# Tuning a nanobody against ribosomal protein L29

The surface that this nanobody covers on 50S ribosomal protein L29, from Bacillota, consists of two helices and the loop between them. Glutamates crowd the helical part, interspersed with hydrophobic side chains, while the loop presents a glutamine, a histidine and exposed leucines. All structures and binding effects described here were computed, not measured.

Target sequence: MGGYESMKMSDLEQKLQQLREELEELEEERTIVLGQTGLHLPGSTVKKYEAEINHIKKQIETVENLLNEKGSN

Starting nanobody: EVQLQASGGGLVQPGGSLRLSCAASGISFVINIMSWYRQAPGKQREVVATITSRGLEIYQDSVEGRFTISRDMAKNTVYLQMNSLKPEDTAVYFCNAVTFGGGTRRYWGQGTQVTVSS

Structure prediction before any mutation:
């Protein structure tokens, strides 16, 4: 959970933007690394990218749900 | 001005070792990906090894087990330790950096010659 439940809305909004930026960068890194032809890409490397991307997406979902619950008008 | 300065090339005998360095300056963003490429005469430039700011290291099959890529985040420097060198490793080696901050940008250094010959 990352301790998000105790954060006030402005801190949650800032964290959400930070997580979205981190996700964008991780997806761009994955695209560039996986696009380099000739490198040996172990299956564990592919799975590591997927796990990290999914972890960030889950955190984003958690923060979005908390913002909705706190009544962001 | 952004500069990538590669050094450490030279002439070595088969089975020898060299350590390449590439220092990046003038970059205000985190360098997300650093790579070594090489180009032999008459051949296309090819990626040899890649390291990311998250610590992922990836190698071309022909160098895996012989070459090690590493970086010093504080100095914005990437290294290539090349062991068990073979004549087919002879090439100009180039470093490359990619930054994501402020939009994805790719930077190239000037090459350093590696020659493996008796």

Numbering runs sequentially along each chain and follows no antibody scheme. Each trial made substitutions in the incumbent, the best design up to that point, and was compared with it.

## Trial 1: R54H and T104K

The binder changed from R to H at position 54 in CDR2 and from T to K at position 104 in CDR3. R54 had rested on target L26 and formed a salt bridge with E52, while T104 hydrogen-bonded to target E28.

Predicted binding was reduced, and the starting design stayed. H54 still met L26 and hydrogen-bonded to E29, but the salt bridge was gone, and K104 only brushed I32. Either lost interaction could account for the decline.

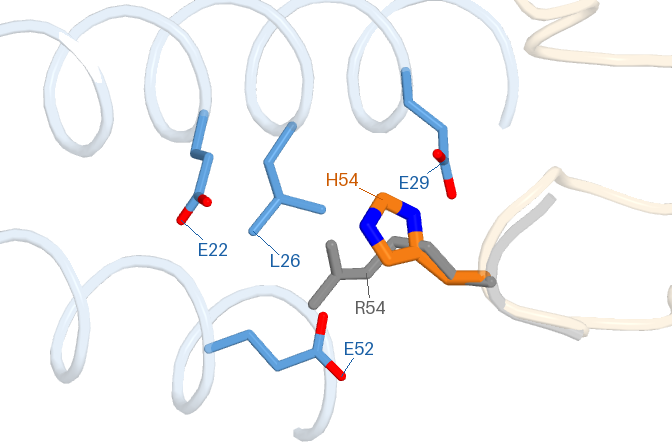
Binder R54H near target E22, L26, E29 and E52, with the old side chain gray, the new one orange and target residues blue. Throughout, dashed lines are the polar contacts of just the one model drawn; some don't hold up in repeat predictions, and the text doesn't count them.

## Trial 2: T50R and L56N

Both substitutions lay in CDR2: T to R at position 50, which hydrogen-bonded to target Q36, and L to N at position 56, which lay against target T45 and Y49.

The pair was computed to be unfavorable. R50 also bonded to Q36, but binder S35 stopped doing so, and N56 traded the leucine's packing for a hydrogen bond to Y49. Crowding around Q36 and reduced nonpolar contact are both plausible costs.

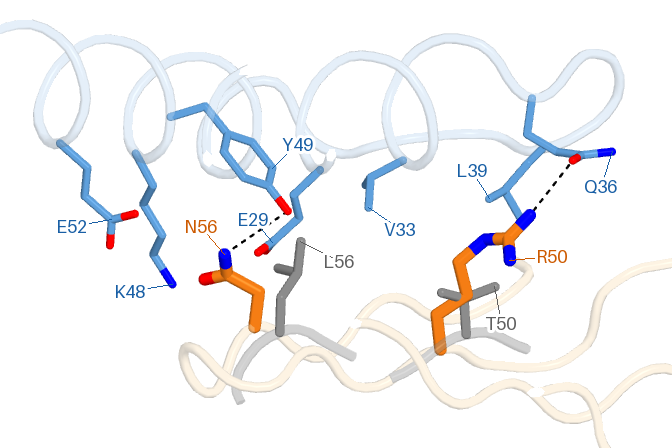
Binder T50R and L56N with target residues including Q36, L39 and Y49.

## Trial 3: G101K

The substitution was G to K at position 101, a CDR3 site with no lasting contact to the target.

Predicted affinity rose, making this variant the incumbent. K101 found no steady partner either, so contacts do not explain the gain. Long-range attraction to the acidic helix is one possibility.

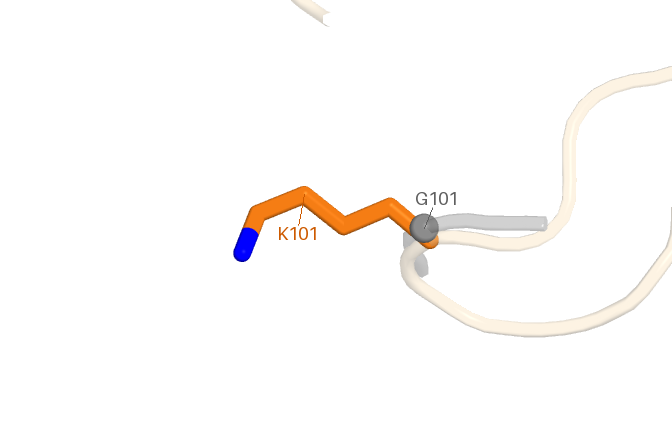
Binder G101K, with no target residue close enough to be drawn.

## Trial 4: T104S

Changing T to S at position 104 removed a methyl group from the residue that hydrogen-bonded to target E28.

The variant was a poorer predicted binder and was dropped. S104 kept the bond, so the contacts leave the loss unexplained. Threonine's branched side chain may hold the loop or its hydroxyl more steadily.

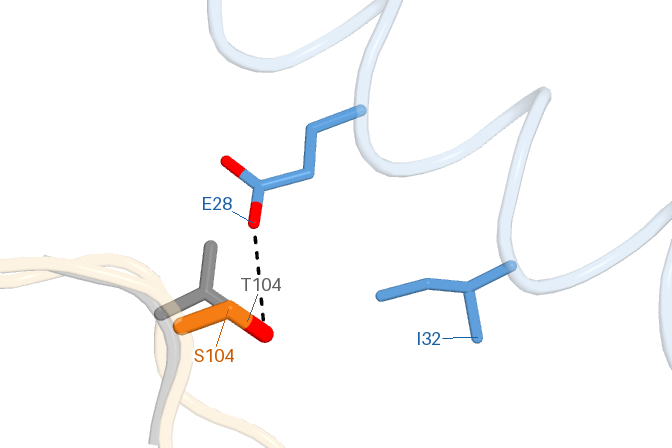
Binder T104S beside target E28 and I32.

## Trial 5: Y59L and F100K

This trial combined Y to L at position 59 in CDR2 with F to K at position 100 in CDR3. The backbone of Y59 had hydrogen-bonded to that of target H40, and F100 had nestled among target E25, E28, E29 and I32.

Predicted binding was greatly reduced. The variant could not be placed reliably on the target, so its contacts are unknown. Losing the phenylalanine's broad packing is a reasonable suspicion, but this pair cannot establish it.

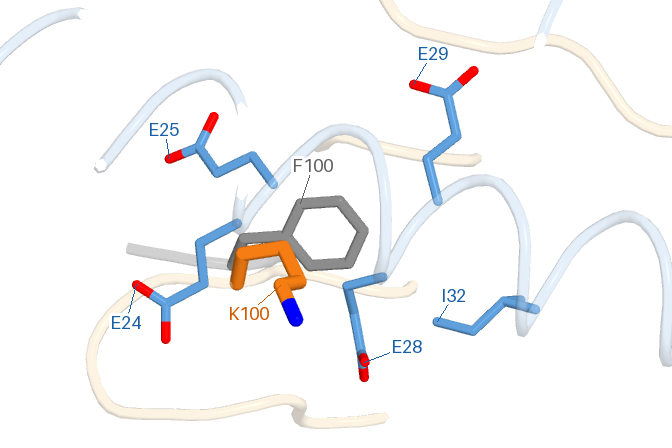
Binder F100K, laid onto the earlier design's pose, near target E25, E28, E29 and I32.

## Trial 6: F100Y

Next came F to Y at position 100, adding a hydroxyl to the ring that sat against target E25, E28, E29 and I32.

Predicted affinity fell, and the phenylalanine stayed. Y100 hydrogen-bonded to the backbone of E29 but no longer lay against E25. Glutamates have nonpolar stems beneath their charged tips, and this patch may suit a fully nonpolar partner better.

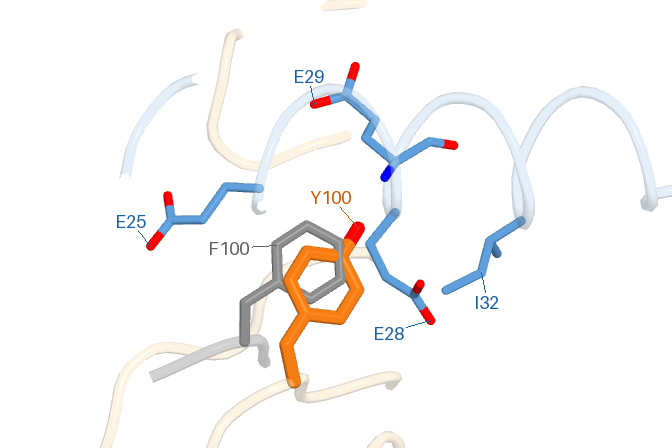
Binder F100Y among target E25, E28, E29 and I32.

## Trial 7: R54Y and T104L

The substitutions were R to Y at position 54 and T to L at position 104. The arginine had contacted target L26 and paired with E52, and the threonine had bonded to E28.

Together they were computed to be strongly unfavorable. Y54 merely grazed E22, L26 and E29, while L104 leaned on I32. Binder T50 also lost its packing against Q36, as did L56 against T45. As in trial 1, giving up both polar links to glutamates probably cost more than the replacements returned.

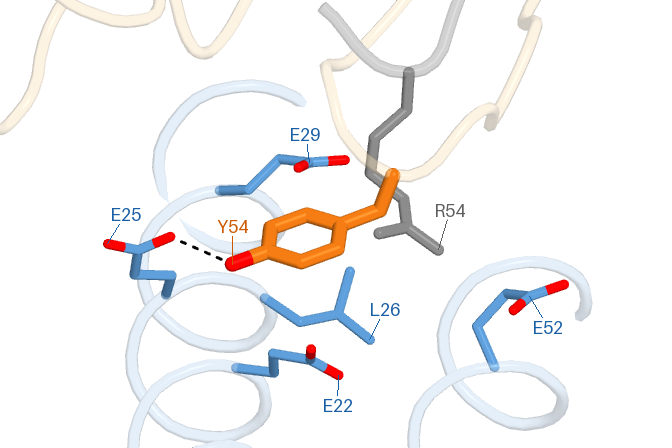
Binder R54Y with target E22, E25, L26, E29 and E52.

## Trial 8: T52S and F100L

The binder went from T to S at position 52 in CDR2, which rested on target E29, and from F to L at position 100, which spanned target E25, E28, E29 and I32.

Predicted binding was essentially unchanged, so neither substitution was kept. S52 made only glancing contact with E29 and Y49. L100 covered the glutamates without reaching I32, and binder I33 gained contact with target V33. Leucine seemed tolerable here, although opposing effects could have canceled.

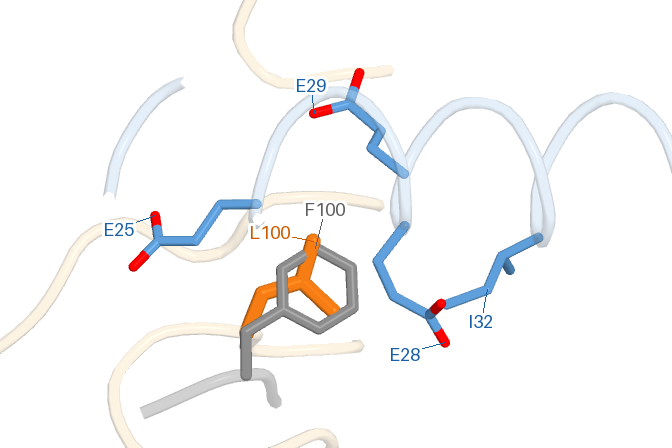
Binder F100L against target E25, E28, E29 and I32.

## Trial 9: L56T and F100K

Here L to T at position 56 accompanied F to K at position 100. The leucine had covered target T45 and Y49, and the phenylalanine E25, E28, E29 and I32.

The result was a far poorer predicted binder. T56 only skimmed E29 and K48, and K100 retained just E28 and I32. Binder V98 gained contact with I32, but binder Y59 and D61 both let go of target H40. Replacing both hydrophobic residues apparently shifted the pose enough to disturb distant contacts.

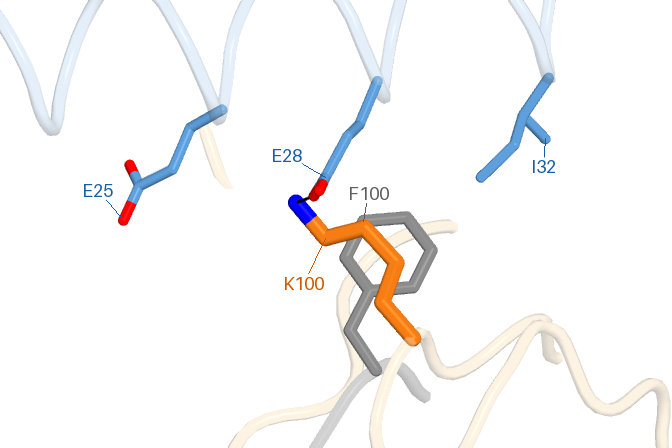
Binder F100K near target E25, E28 and I32, with the old binder laid onto the new pose.

## Trial 10: F100L and R106W

Within CDR3, F to L at position 100 was joined by R to W at position 106. F100 had lain across target E25, E28, E29 and I32, whereas R106 had scarcely reached I32.

Predicted binding was improved, and both substitutions entered the incumbent. L100 sat on the glutamates while W106 settled against I32. The tryptophan plausibly supplied the hydrophobic cover that leucine left open, though it was never tested alone.

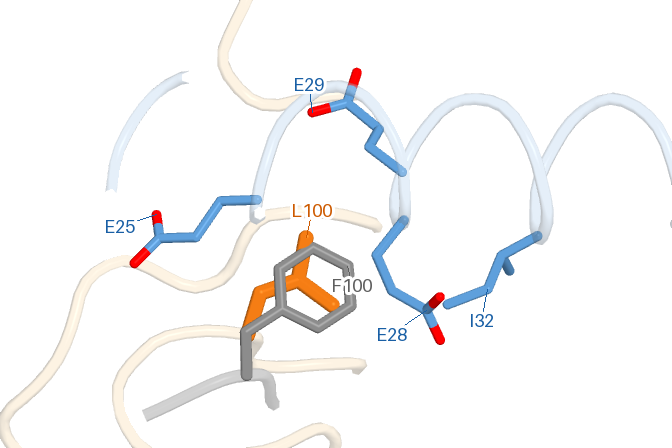
Binder F100L alongside target E25, E28, E29 and I32.

## Trial 11: E57I and I58L

Adjacent CDR2 residues changed, E to I at position 57 and I to L at position 58. E57 had no stable target contact, while I58 rested on the target's loop residues L39 and L41.

This was a better predicted binder and became the incumbent. The partners stayed the same, with L58 on L39 and L41 and I57 making no lasting contact. Removing a negative charge near an acidic target may have helped, as may a subtly different fit of the leucine.

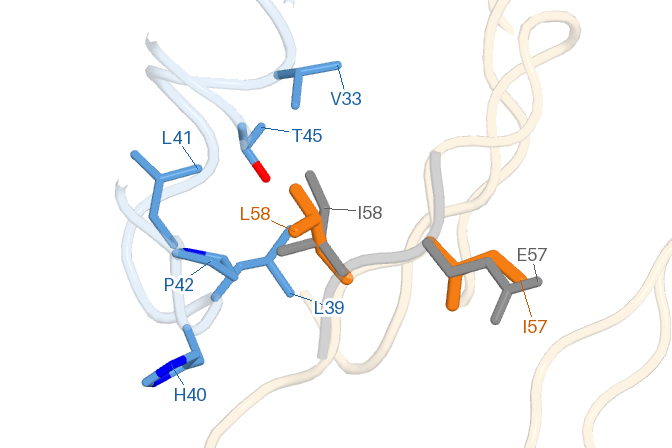
Binder E57I and I58L with target residues including L39, H40 and L41.

## Trial 12: K101G

The substitution K to G at position 101 reversed trial 3. By now the lysine lightly touched target E25.

Predicted affinity held about level, and K101 was retained. G101 had similarly faint contact with E25. The lysine's earlier advantage thus seems to have depended on the surrounding sequence, or to have been less secure than it looked.

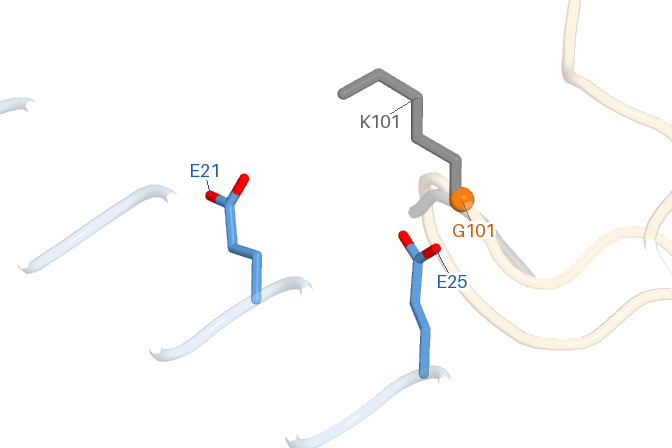
Binder K101G near target E21 and E25.

## Trial 13: T50A and V98P

This trial paired T to A at position 50 with V to P at position 98 in CDR3. T50 had both pressed against and hydrogen-bonded to target Q36, while V98 was at the fringe of target I32.

Predicted affinity fell steeply. A50 made only slight contact with L39, binder S35 and V47 lost hold of Q36, and binder I33 left V33. P98 did meet I32, and binder T52 bonded to E29. The collapse of contacts around Q36 is a likely cause, although proline may also have distorted CDR3.

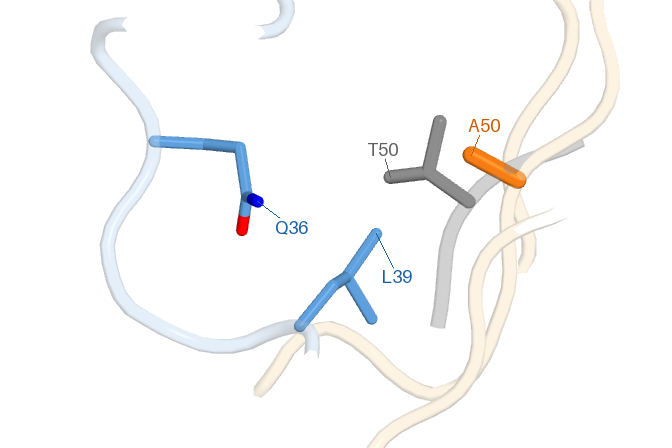
Binder T50A beside target Q36 and L39.

## Trial 14: Y59L

The substitution Y to L at position 59 was now made alone, at the residue whose backbone bonded to target H40.

Predicted binding was about the same, and the tyrosine stayed. L59 preserved the bond, which uses no side-chain atoms. This points toward F100K as the main problem in trial 5, although the incumbent had since changed.

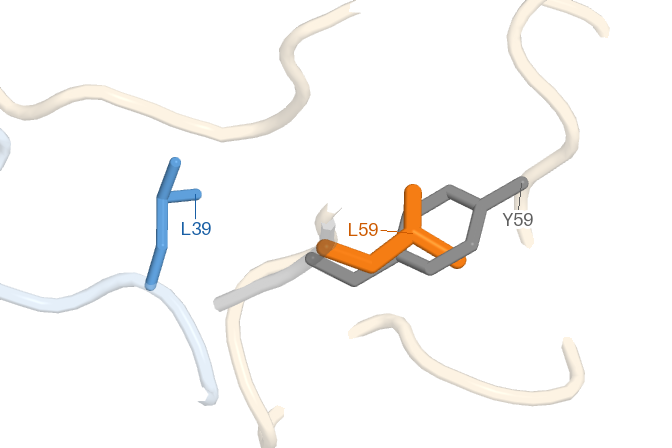
Binder Y59L near target L39.

## Trial 15: L100R

A change from L to R at position 100 put a positive charge where leucine had lain on target E25, E28 and E29.

It was computed to be highly unfavorable. R100 packed only against E28 and formed no salt bridge. Together with the tyrosine and lysine variants, this suggests that the site rewards nonpolar packing despite its acidic surroundings.

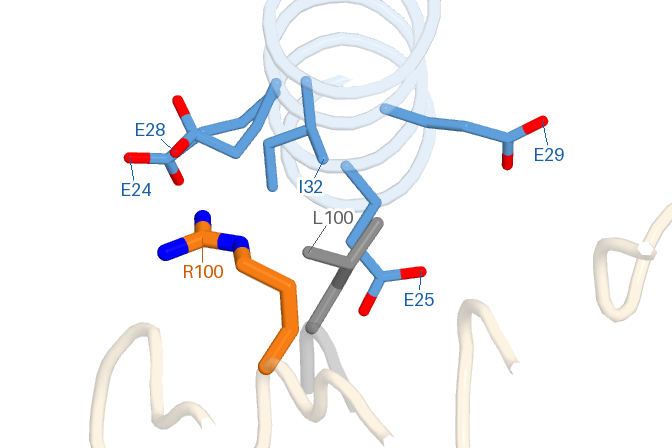
Binder L100R with target E24, E25, E28, E29 and I32.

## Trial 16: S35Y and T104H

The binder changed from S to Y at position 35 in CDR1 and from T to H at position 104. The old residues had hydrogen-bonded to target Q36 and E28, respectively.

Predicted binding was reduced, leaving the incumbent in place. H104 bonded to and lay against E28. Y35 pressed on Q36 without a hydrogen bond, while binder T50 moved from Q36 to L39. Binder V47 gained contact with G38, and D61 lost its packing against H40. The bulky tyrosine may have disrupted the arrangement around Q36, though the histidine could share responsibility.

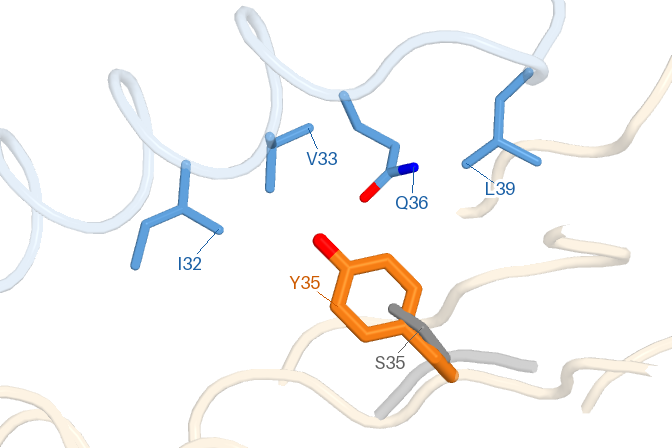
Binder S35Y near target I32, V33, Q36 and L39.

## The resulting design

The best design came from trial 11 and carried E57I, I58L, F100L, G101K and R106W. It was a far better predicted binder than the start, with a confidently modelled interface.

Final nanobody: EVQLQASGGGLVQPGGSLRLSCAASGISFVINIMSWYRQAPGKQREVVATITSRGLILYQDSVEGRFTISRDMAKNTVYLQMNSLKPEDTAVYFCNAVTLKGGTRWYWGQGTQVTVSS

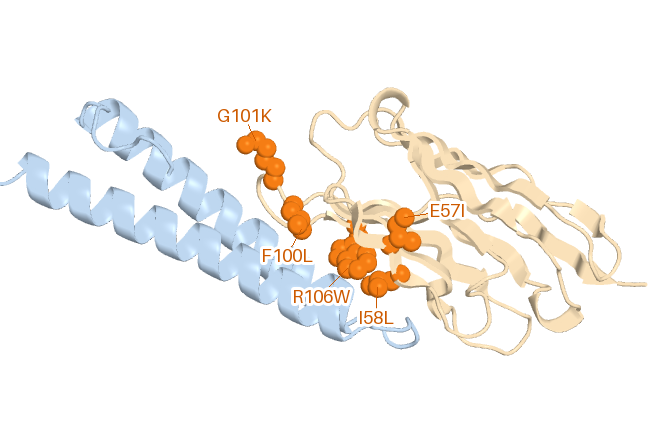
The final complex, with the target pale blue, the binder pale orange and side chains that differ from the start shown as orange spheres.

## What this target wants from a binder

Along the acidic helix, the predictions favor a nonpolar residue, leucine or phenylalanine, at binder position 100 over target E25, E28 and E29. Leucine fared well alongside W106, which joins binder I33 in covering target I32. They also favor keeping binder R54, which forms salt bridges with target E22 and E52 in the final model, and T104, which bonds to E28.

At the loop, the favored arrangement surrounds target Q36 with hydrogen bonds from the small binder residues S35 and T50 and from framework Y37. Hydrophobic binder residues flank it, with V47 on target L39, L58 on L39 and L41, and L56 on T45 and Y49. Binder D61 and the backbone of position 59 hold target H40. The side chains at 59 and 101 appear less constrained.

The predictions argue against polar or charged side chains at position 100, and against replacing T104 even with serine. With less certainty, because those substitutions came in pairs, they discourage removing R54, making position 56 polar, or changing the size of residues 35 and 50. On this acidic target, nearby glutamates alone are a poor reason to add a positive charge.